# Designing a minibinder for a bacterial thioesterase domain

How does a small helical protein hold on to a surface that is part greasy and part polar? The target here, a bacterial thioesterase domain-containing protein, presents leucine, alanine and proline side chains among polar residues and exposed loop backbone. Covering the nonpolar parts is generally favorable, but any polar group buried along with them gives up its hydrogen bonds to water.

All structures and outcomes below are computed rather than measured, with each effect taken from a comparison of predicted interfaces.

Target sequence: MNTLADQFNARGADALPGHLGLVITHVSPTEVRSELGVKPTTMAPNGFLHAGSVVTLADTSCGYGCVANLPKDATGFTTIELKSNHLGTAREGTIDCVATPVHLGRTTQVWDATVTHRETGKTIALFRCTQMVLYPKA

Starting binder: VEEAFDRFARLLEEKGASPVIHAMARESRREYFSSPEAGDPAAAYEVLWEMKVRLRLQQPGISVSEFEDVLDELR

The predicted pose of the binder on its target:
């Protein structure tokens, strides 16, 4: 019945992703797709989409991609760097995110994410992060 | 392709996967072989890859190493 996307949505439901209404829509070996509504709870006080909401969308999508692609003996990951270049904004509609792996190493992963406004096709942000892969102690 | 699903199912039994995981695997297999993509190794890879990730998330005490061997044969 449930997909991996559904499982990730359930995993995040009581945490920040669920609080913002973030929805994972597709998960595969090569990408994670997700979406977030542009609404008062995701906006900054100035009436534009909050940069933090955009970062949450991209970072969460990359993190789930990392979890899905963890090496066989890994127990998890921690994000050690992220960067977002905010190139556009929105006042309504939906933003879409596509996260893709850049590097799937034993000790690190690097992920890119592009966030676009669904209704206009405009680029909202370009995002990259680095995760450190965690292993059990010997 | 059918052998990969058979091996995956046998590993689930051997490793003590939960009834929920077994049900998900049976449903995924049924959907794959009922689809236009039946017989396609790349599509089978994605289905079994997803099941491996779901297993790892739900039962993290089960090693996925042998499941990865099944997946590697589909590439």
């Amino acid at each position: 019945m449930n997909t991996l996307a559904d499982q990730f949505n359930a995993r995040g439901a009581d945490a920040l992703p669920g609080h913002l209404g973030l929805v994972i829509t597709h998960v595969s070996p090569t990408e994670v797709r997700s979406e977030l509504g542009v609404k008062p709870t995701t906006m900054a006080p100035n009436g534009f989409l909050h940069a933090g909401s955009v970062v949450t969308l991209a970072d969460t999508s990359c993190g789930y991609g990392c979890v899905a692609n963890l090496p066989k003996d890994a127990t998890g990951f921690t994000t050690i760097e992220l960067k977002s270049n905010h190139l556009g904004t929105a006042r309504e509609g939906t933003i879409d995110c596509v996260a893709t792996p850049v590097h799937l190493g034993r000790t690190t992963q690097v992920w890119d994410a592009t966030v676009t406004h669904r209704e206009t096709g405009k680029t909202i942000a370009l995002f990259r992060c680095t995760q450190m892969v965690l292993y059990p102690k010997a | 392709v059918e052998e990969a699903f058979d091996r995956f199912a046998r590993l689930l039994e051997e490793k003590g996967a939960s009834p929920v995981i077994h049900a998900m695997a049976r449903e995924s297999r049924r959907e794959y072989f009922s689809s236009p993509e039946a017989g396609d190794p790349a599509a089978a890879y994605e289905v079994l890859w997803e099941m491996k990730v779901r297993l790892r998330l739900q039962q993290p005490g089960i090693s996925v190493s042998e499941f990865e061997d099944v997946l590697d044969e589909l590439r």

The 75-residue binder meets the target mainly through its third helix. Each mutant is built from, and compared with, the working design, meaning the best so far. Its substitutions carry forward only if it improves on that design.

## 1. M24N/W49F

Q: Binder W49 lies against target L4, V27, S28, P29 and A68, while binder M24 has no lasting contact. What does M24N/W49F do?

A: Predicted affinity is lower. F49 keeps target S28, P29 and A68 but loses L4 and V27, and N24 reaches target M1. Binder R54 and L57 also lose some packing. Thinner coverage may matter in this setting, though neither substitution is isolated.

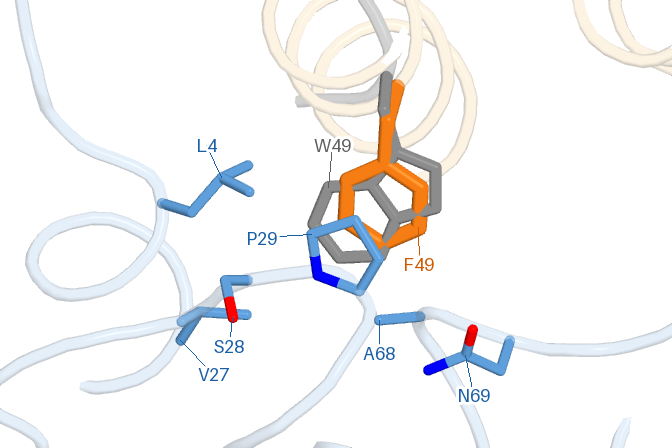
W49F near target L4, V27, S28, P29 and A68, with the old side chain gray, the new one orange and target residues blue. Dashes in these pictures mark polar contacts in a single prediction; the text follows the consensus of the predictions, so the two can differ.

## 2. W49F/E50D/R54Q

Q: Binder E50 hydrogen-bonds to the target's L4 backbone, R54 to its N2 backbone and Q7, and W49 covers the patch around its P29. What if all three shrink?

A: The predicted effect is strongly negative, and no reliable binding arrangement emerges. Shortening three interface side chains at once may leave this version of the binder too little support.

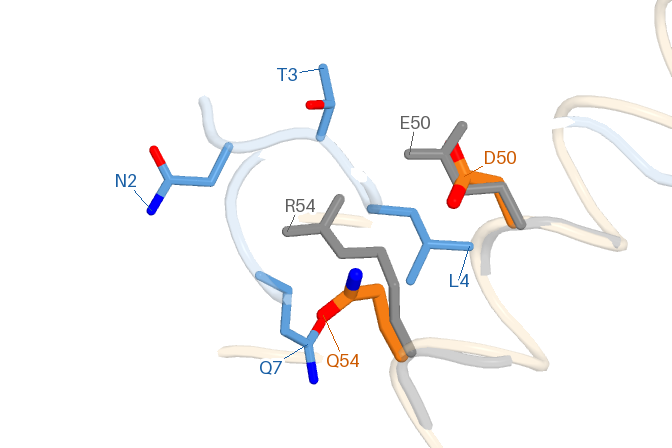
E50D/R54Q overlaid on the working design's pose, beside target N2, T3, L4 and Q7.

## 3. E27L/E46D/L57P/E68A

Q: Binder L57 touches target Q7 and F8, E46 touches target P29, E68 grazes target K72, and E27 has no regular partner. How does replacing them turn out?

A: The mutant underperforms badly in silico and cannot be placed with confidence. Proline lacks a backbone NH, so L57P could distort helix 3, although the other substitutions may contribute.

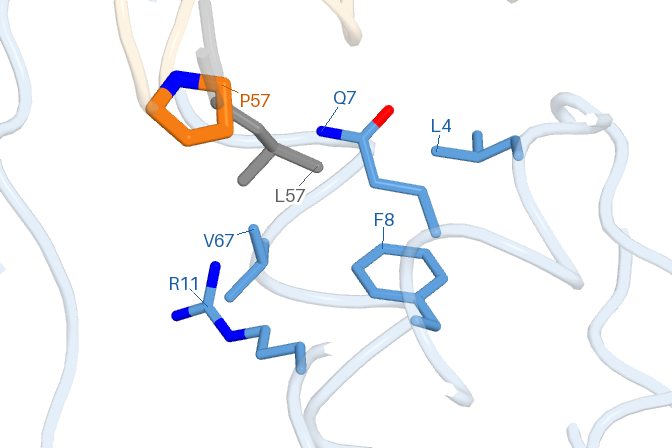
L57P overlaid on the working design's pose, near target Q7, F8 and R11.

## 4. M24N/R54Q/Q58N

Q: Binder R54 spans target N2, T3, L4 and Q7, Q58 hydrogen-bonds to that same Q7, and M24 lacks a stable contact. What happens with smaller, amide-bearing residues?

A: This combination is expected to enhance affinity and becomes the working design. Q54 preserves the hydrogen bonds to the target's N2 backbone and Q7, N58 also bonds to Q7, and N24 brushes target M1, N2 and Q7. Shorter side chains may supply the same bonds while giving up less flexibility.

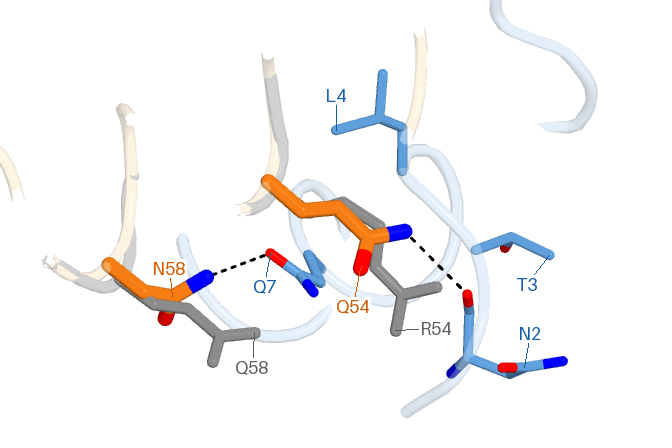
R54Q/Q58N beside target N2, T3, L4 and Q7.

## 5. E27T/V53I/E68R

Q: Binder V53 rests on target L4 and A68, E68 skims target K72, and E27 has no persistent contact. How does E27T/V53I/E68R fare?

A: Predicted affinity is much lower. I53 touches the same residues as valine, and neither T27 nor R68 engages the target, so the contacts explain little. Crowding by I53 or repulsion between R68 and target K72 is possible.

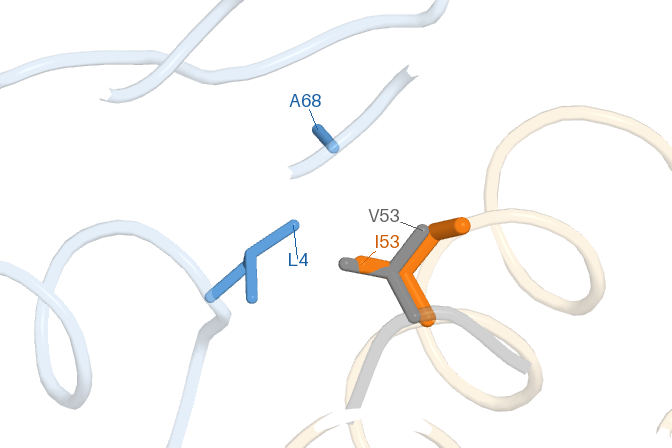
V53I with target L4 and A68.

## 6. N24L/E31D/S34R/Q54L

Q: Binder Q54 bonds to the target's N2 backbone and Q7, N24 lightly touches that region, and E31 and S34 sit outside the interface on helix 2. What follows from changing all four?

A: The set is computed to be highly unfavorable, with no dependable pose. Leucine's side chain cannot reproduce the hydrogen bonds of Q54, which plausibly contributes.

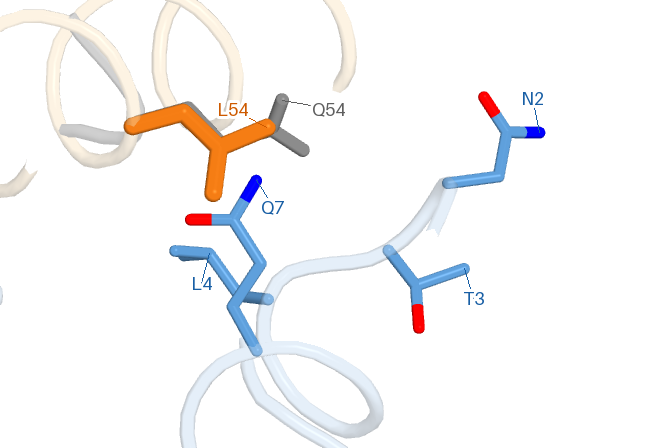
Q54L overlaid on the working design's pose, near target N2, L4 and Q7.

## 7. E27N/E50L/E68Q

Q: Binder E50 both touches target L4 and bonds to its backbone, whereas E27 and E68 make little or no contact. What if all three lose their charge?

A: The change is expected to reduce affinity. L50 still touches target L4, but the hydrogen bond is gone, and binder W49 slips off L4. Added contacts with target K72 apparently do not compensate.

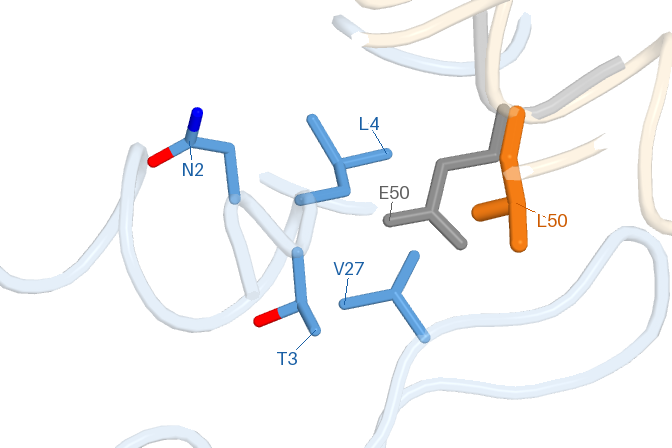
E50L beside target T3, L4 and V27.

## 8. H22Q/W49F/E50D/V64I

Q: Binder W49 covers the patch around target P29 and E50 holds the target's L4 backbone, while H22 and V64 lack steady partners. What is the effect of H22Q/W49F/E50D/V64I?

A: The mutant outperforms the working design in silico and replaces it. F49 sits on target S28, P29 and A68. D50 retains the backbone bond and adds target T3, while binder N24 gains a bond to the target's N2 backbone. Aspartate probably suits the free NH groups at the start of the target's helix.

W49F/E50D/R54Q, so unfavorable in mutant 2, is now present in full. Its effect evidently depends on the surrounding sequence.

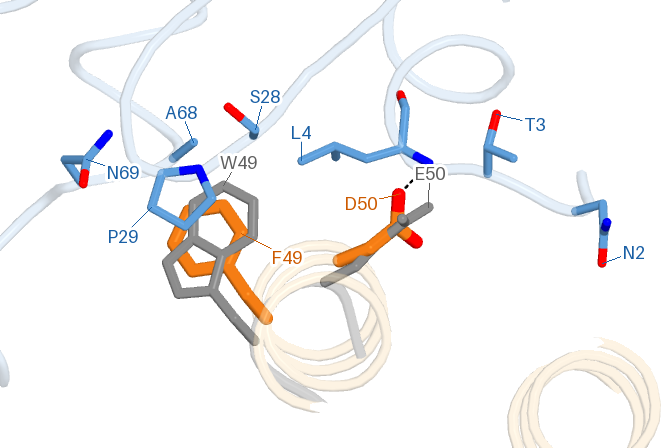
W49F/E50D with target T3, L4, S28, P29 and A68.

## 9. E27S/D50L/N58S/E68W

Q: Binder D50 bonds to the target's L4 backbone and N58 to its Q7. Binder E68 now forms a salt bridge with target K72, and E27 grazes target N2. What does exchanging them do?

A: Predicted affinity falls sharply. L50 moves to target V27, S58 scarcely reaches target Q7, and W68 touches target K72 without pairing charges. Binder N24 also loses its backbone bonds. These polar losses likely outweigh new contacts with target R11, A68 and N69.

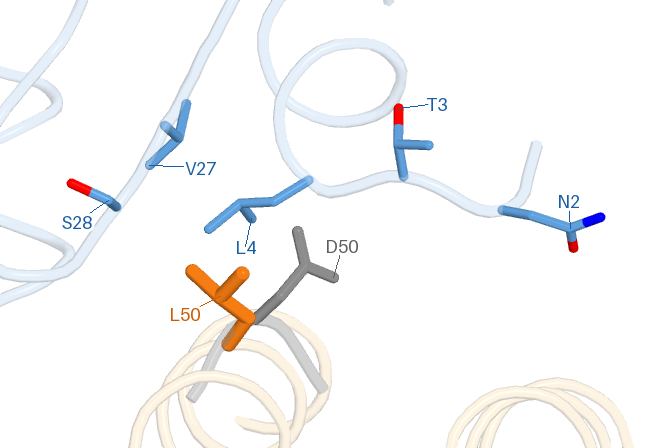
D50L near target T3, L4, V27 and S28.

## 10. D50T/Q54I/R56F/S65E

Q: Binder R56 bonds to the backbone of target L70, P71 and A74, D50 and Q54 bond to the target's N-terminal segment, and S65 brushes target K72. How does D50T/Q54I/R56F/S65E compare?

A: It is computed to be very unfavorable. T50 touches target L4, I54 target Q7, and F56 target V67 and L70, but none keeps its predecessor's hydrogen bonds. E65 also approaches the like-charged target D73. Packing seems a poor replacement for those bonds.

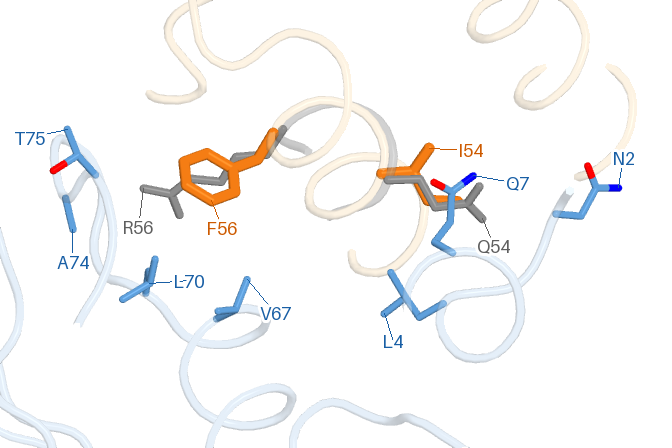
Q54I/R56F with target N2, Q7, V67, L70 and A74.

## 11. V20E/E73A

Q: Neither binder V20, on helix 2, nor binder E73, on helix 4, consistently touches the target. Does V20E/E73A matter?

A: The predicted effect is positive, and both substitutions join the working design. Neither new residue engages the target, and binder N24 loses a bond to the target's M1 backbone, so the contacts do not explain the gain.

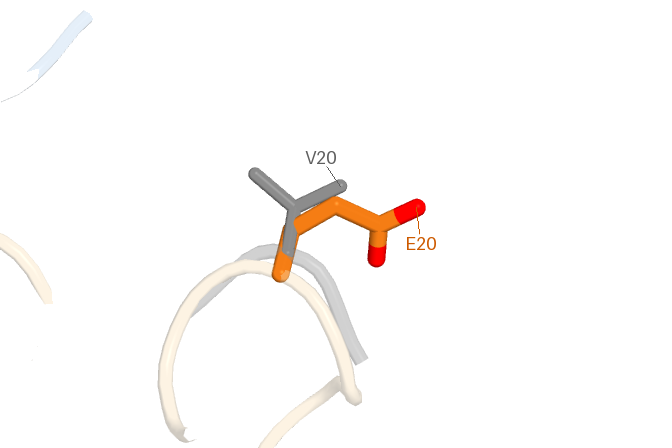
V20E, with no target residue near enough to draw.

## 12. V53W/Q54L

Q: Binder V53 meets target L4 and A68, and its neighbor Q54 bonds to target N2 and Q7. What do tryptophan and leucine do here?

A: They are expected to reduce affinity greatly, and the binder's placement becomes uncertain. Tryptophan may be too large for valine's space, while leucine removes a hydrogen-bonding amide.

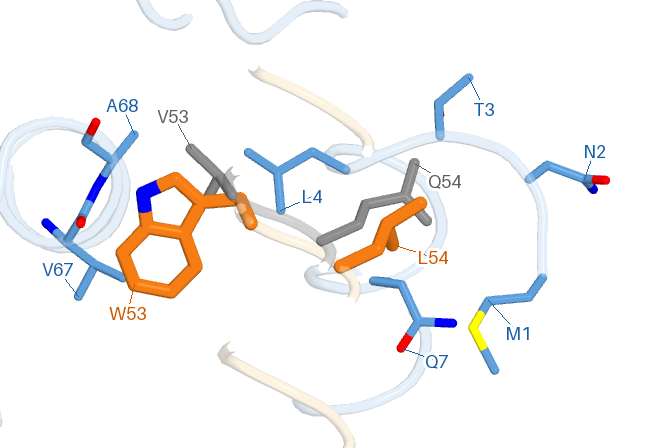
V53W/Q54L near target N2, L4, Q7 and A68.

## 13. F49Y/Q54Y/N58V

Q: Binder F49 lies on target S28, P29 and A68, while Q54 and N58 share target Q7 as a bonding partner. What comes of F49Y/Q54Y/N58V?

A: Predicted affinity is far lower, with no trustworthy complex to inspect. Valine's side chain cannot hydrogen-bond, and tyrosine holds its polar group farther out than glutamine, so the network around target Q7 probably suffers.

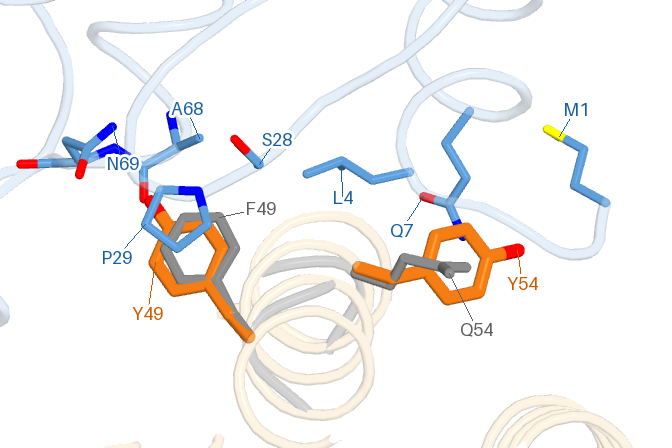
F49Y/Q54Y overlaid on the working design's pose, with target Q7, S28, P29 and A68.

## 14. D50V/V53L/L57Y/N58D

Q: Along helix 3, binder D50 contacts target T3 and L4, V53 target L4 and A68, L57 target F8, and N58 target Q7. What if this whole stripe changes?

A: The mutant underperforms by a wide margin in silico, and its pose is unresolved. Valine cannot make aspartate's bond to the target backbone, and L53 and Y57 add bulk. Either could be responsible.

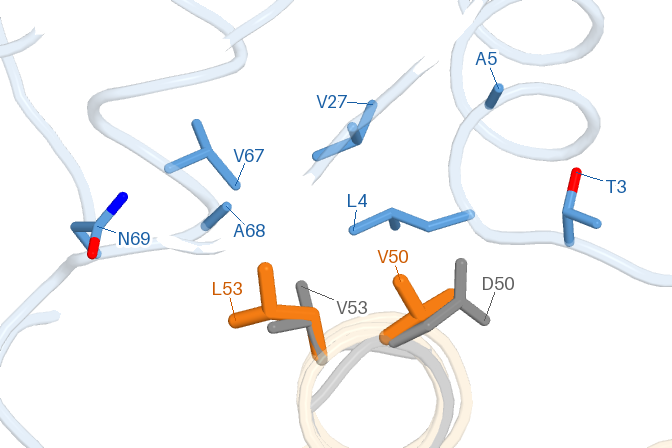
D50V/V53L overlaid on the working design's pose, near target T3, L4 and A68.

## 15. N24M/F49W/Q54L/N58H

Q: Binder N24 and Q54 bond to the target's N2 backbone, Q54 and N58 bond to its Q7, and F49 covers its P29. How does N24M/F49W/Q54L/N58H perform?

A: The predicted effect is heavily negative, and no convincing pose appears. Earlier working designs accommodate W49, so losing the three amides is the likelier cause.

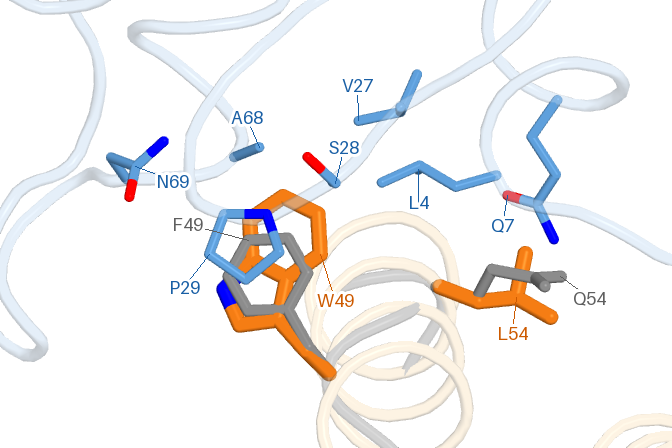
F49W/Q54L overlaid on the working design's pose, with target L4, Q7, P29 and A68.

## 16. E46R/D50E/S65R

Q: Binder E46 leans on target S28 and P29, D50 on target T3 and L4, and S65 just reaches target K72. What do two arginines and a longer acid bring?

A: Together they are computed to be strongly unfavorable. E50 keeps the bond to the target's L4 backbone, but R46 touches only target P29, and binder N24 lets go of target N2. R65 lies against target K72, suggesting that charge repulsion plays a part.

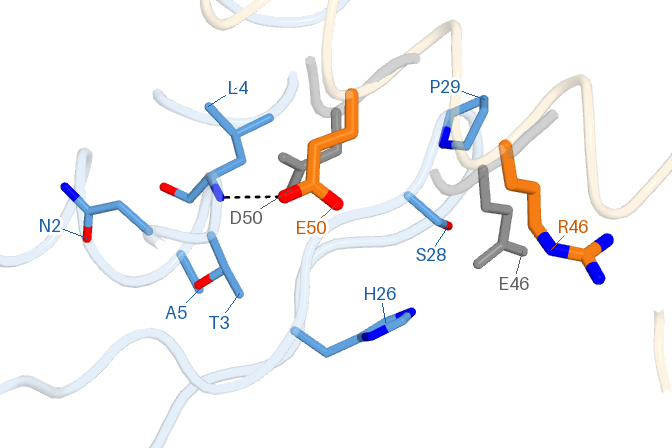
E46R/D50E beside target T3, L4, S28 and P29.

## 17. V53I/R56V/N58Y

Q: Binder R56 bonds to the backbone of target L70, P71, K72 and A74, V53 touches target L4 and A68, and N58 bonds to target Q7. What does V53I/R56V/N58Y change?

A: Predicted affinity drops steeply, leaving the binding geometry in doubt. Valine has neither arginine's reach nor its donors for backbone carbonyls, making R56V a reasonable suspect, though it is not tested alone.

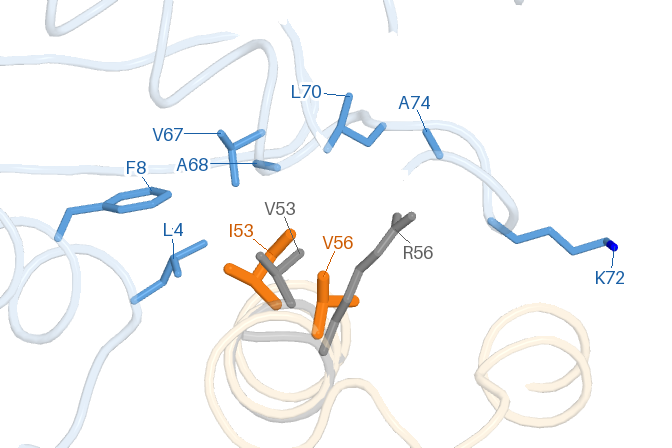
V53I/R56V overlaid on the working design's pose, near target L4, A68, L70, K72 and A74.

## 18. N24M/Q54L/I62V

Q: Binder N24 and Q54 both hold the target's N2 backbone, Q54 also bonds to target Q7, and I62 lies in a binder loop without regular target contact. What results from N24M/Q54L/I62V?

A: The trio is expected to reduce affinity substantially. L54 rests on target L4 and Q7 without hydrogen bonds, while M24 and V62 make no lasting contact. The unchanged binder D50 and N58 lose their bonds too, suggesting that these polar contacts support one another.

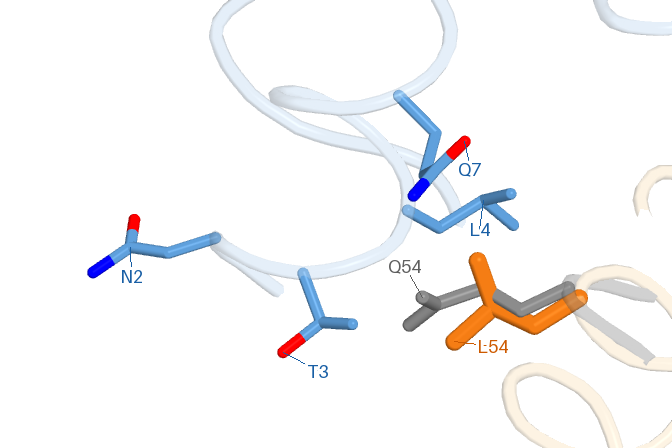
Q54L beside target N2, T3, L4 and Q7.

## The resulting design

The best design overall is mutant 11, which carries V20E/H22Q/M24N/W49F/E50D/R54Q/Q58N/V64I/E73A relative to the start. Its predicted affinity is much higher than the starting binder's, and its interface is modelled with confidence.

Final sequence: VEEAFDRFARLLEEKGASPEIQANARESRREYFSSPEAGDPAAAYEVLFDMKVQLRLNQPGISISEFEDVLDALR

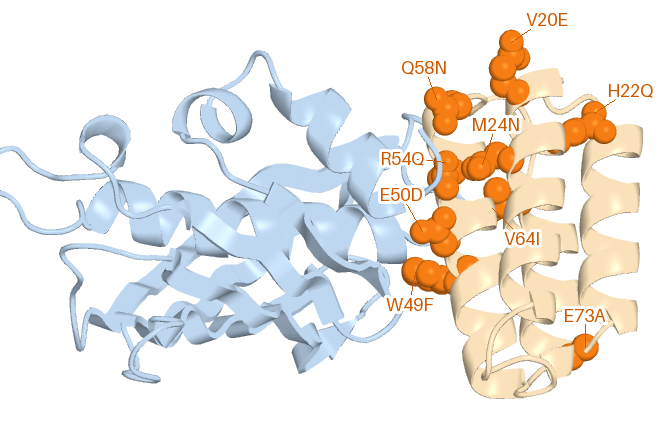
The final complex, with the target pale blue, the binder pale orange and side chains that differ from the start as orange spheres.

## What this target wants from a binder

The predictions favor a modest nonpolar center flanked by hydrogen bonds. In the center, an aromatic residue at binder position 49 covers target S28, P29 and A68, and a small valine at 53 meets target L4 and A68. Binder Y45 and E46 add packing on target P29, L57 on target F8, and I64 on target K72.

On one flank, compact polar side chains are favored: binder D50 for the target's L4 backbone, N24 and Q54 for its N2 backbone, and Q54 and N58 for its Q7. On the other, binder R56 provides a long hydrogen-bond donor for the backbone of the target's L70 to A74 loop.

The predictions disfavor hydrophobic replacements at binder positions 50, 54 and 56, anything larger than valine at 53, proline within helix 3, and like charges next to target K72 or D73. Because every mutant combines substitutions, these preferences are inferences from recurring patterns, and a substitution that fares poorly in one sequence can be part of an improvement in another.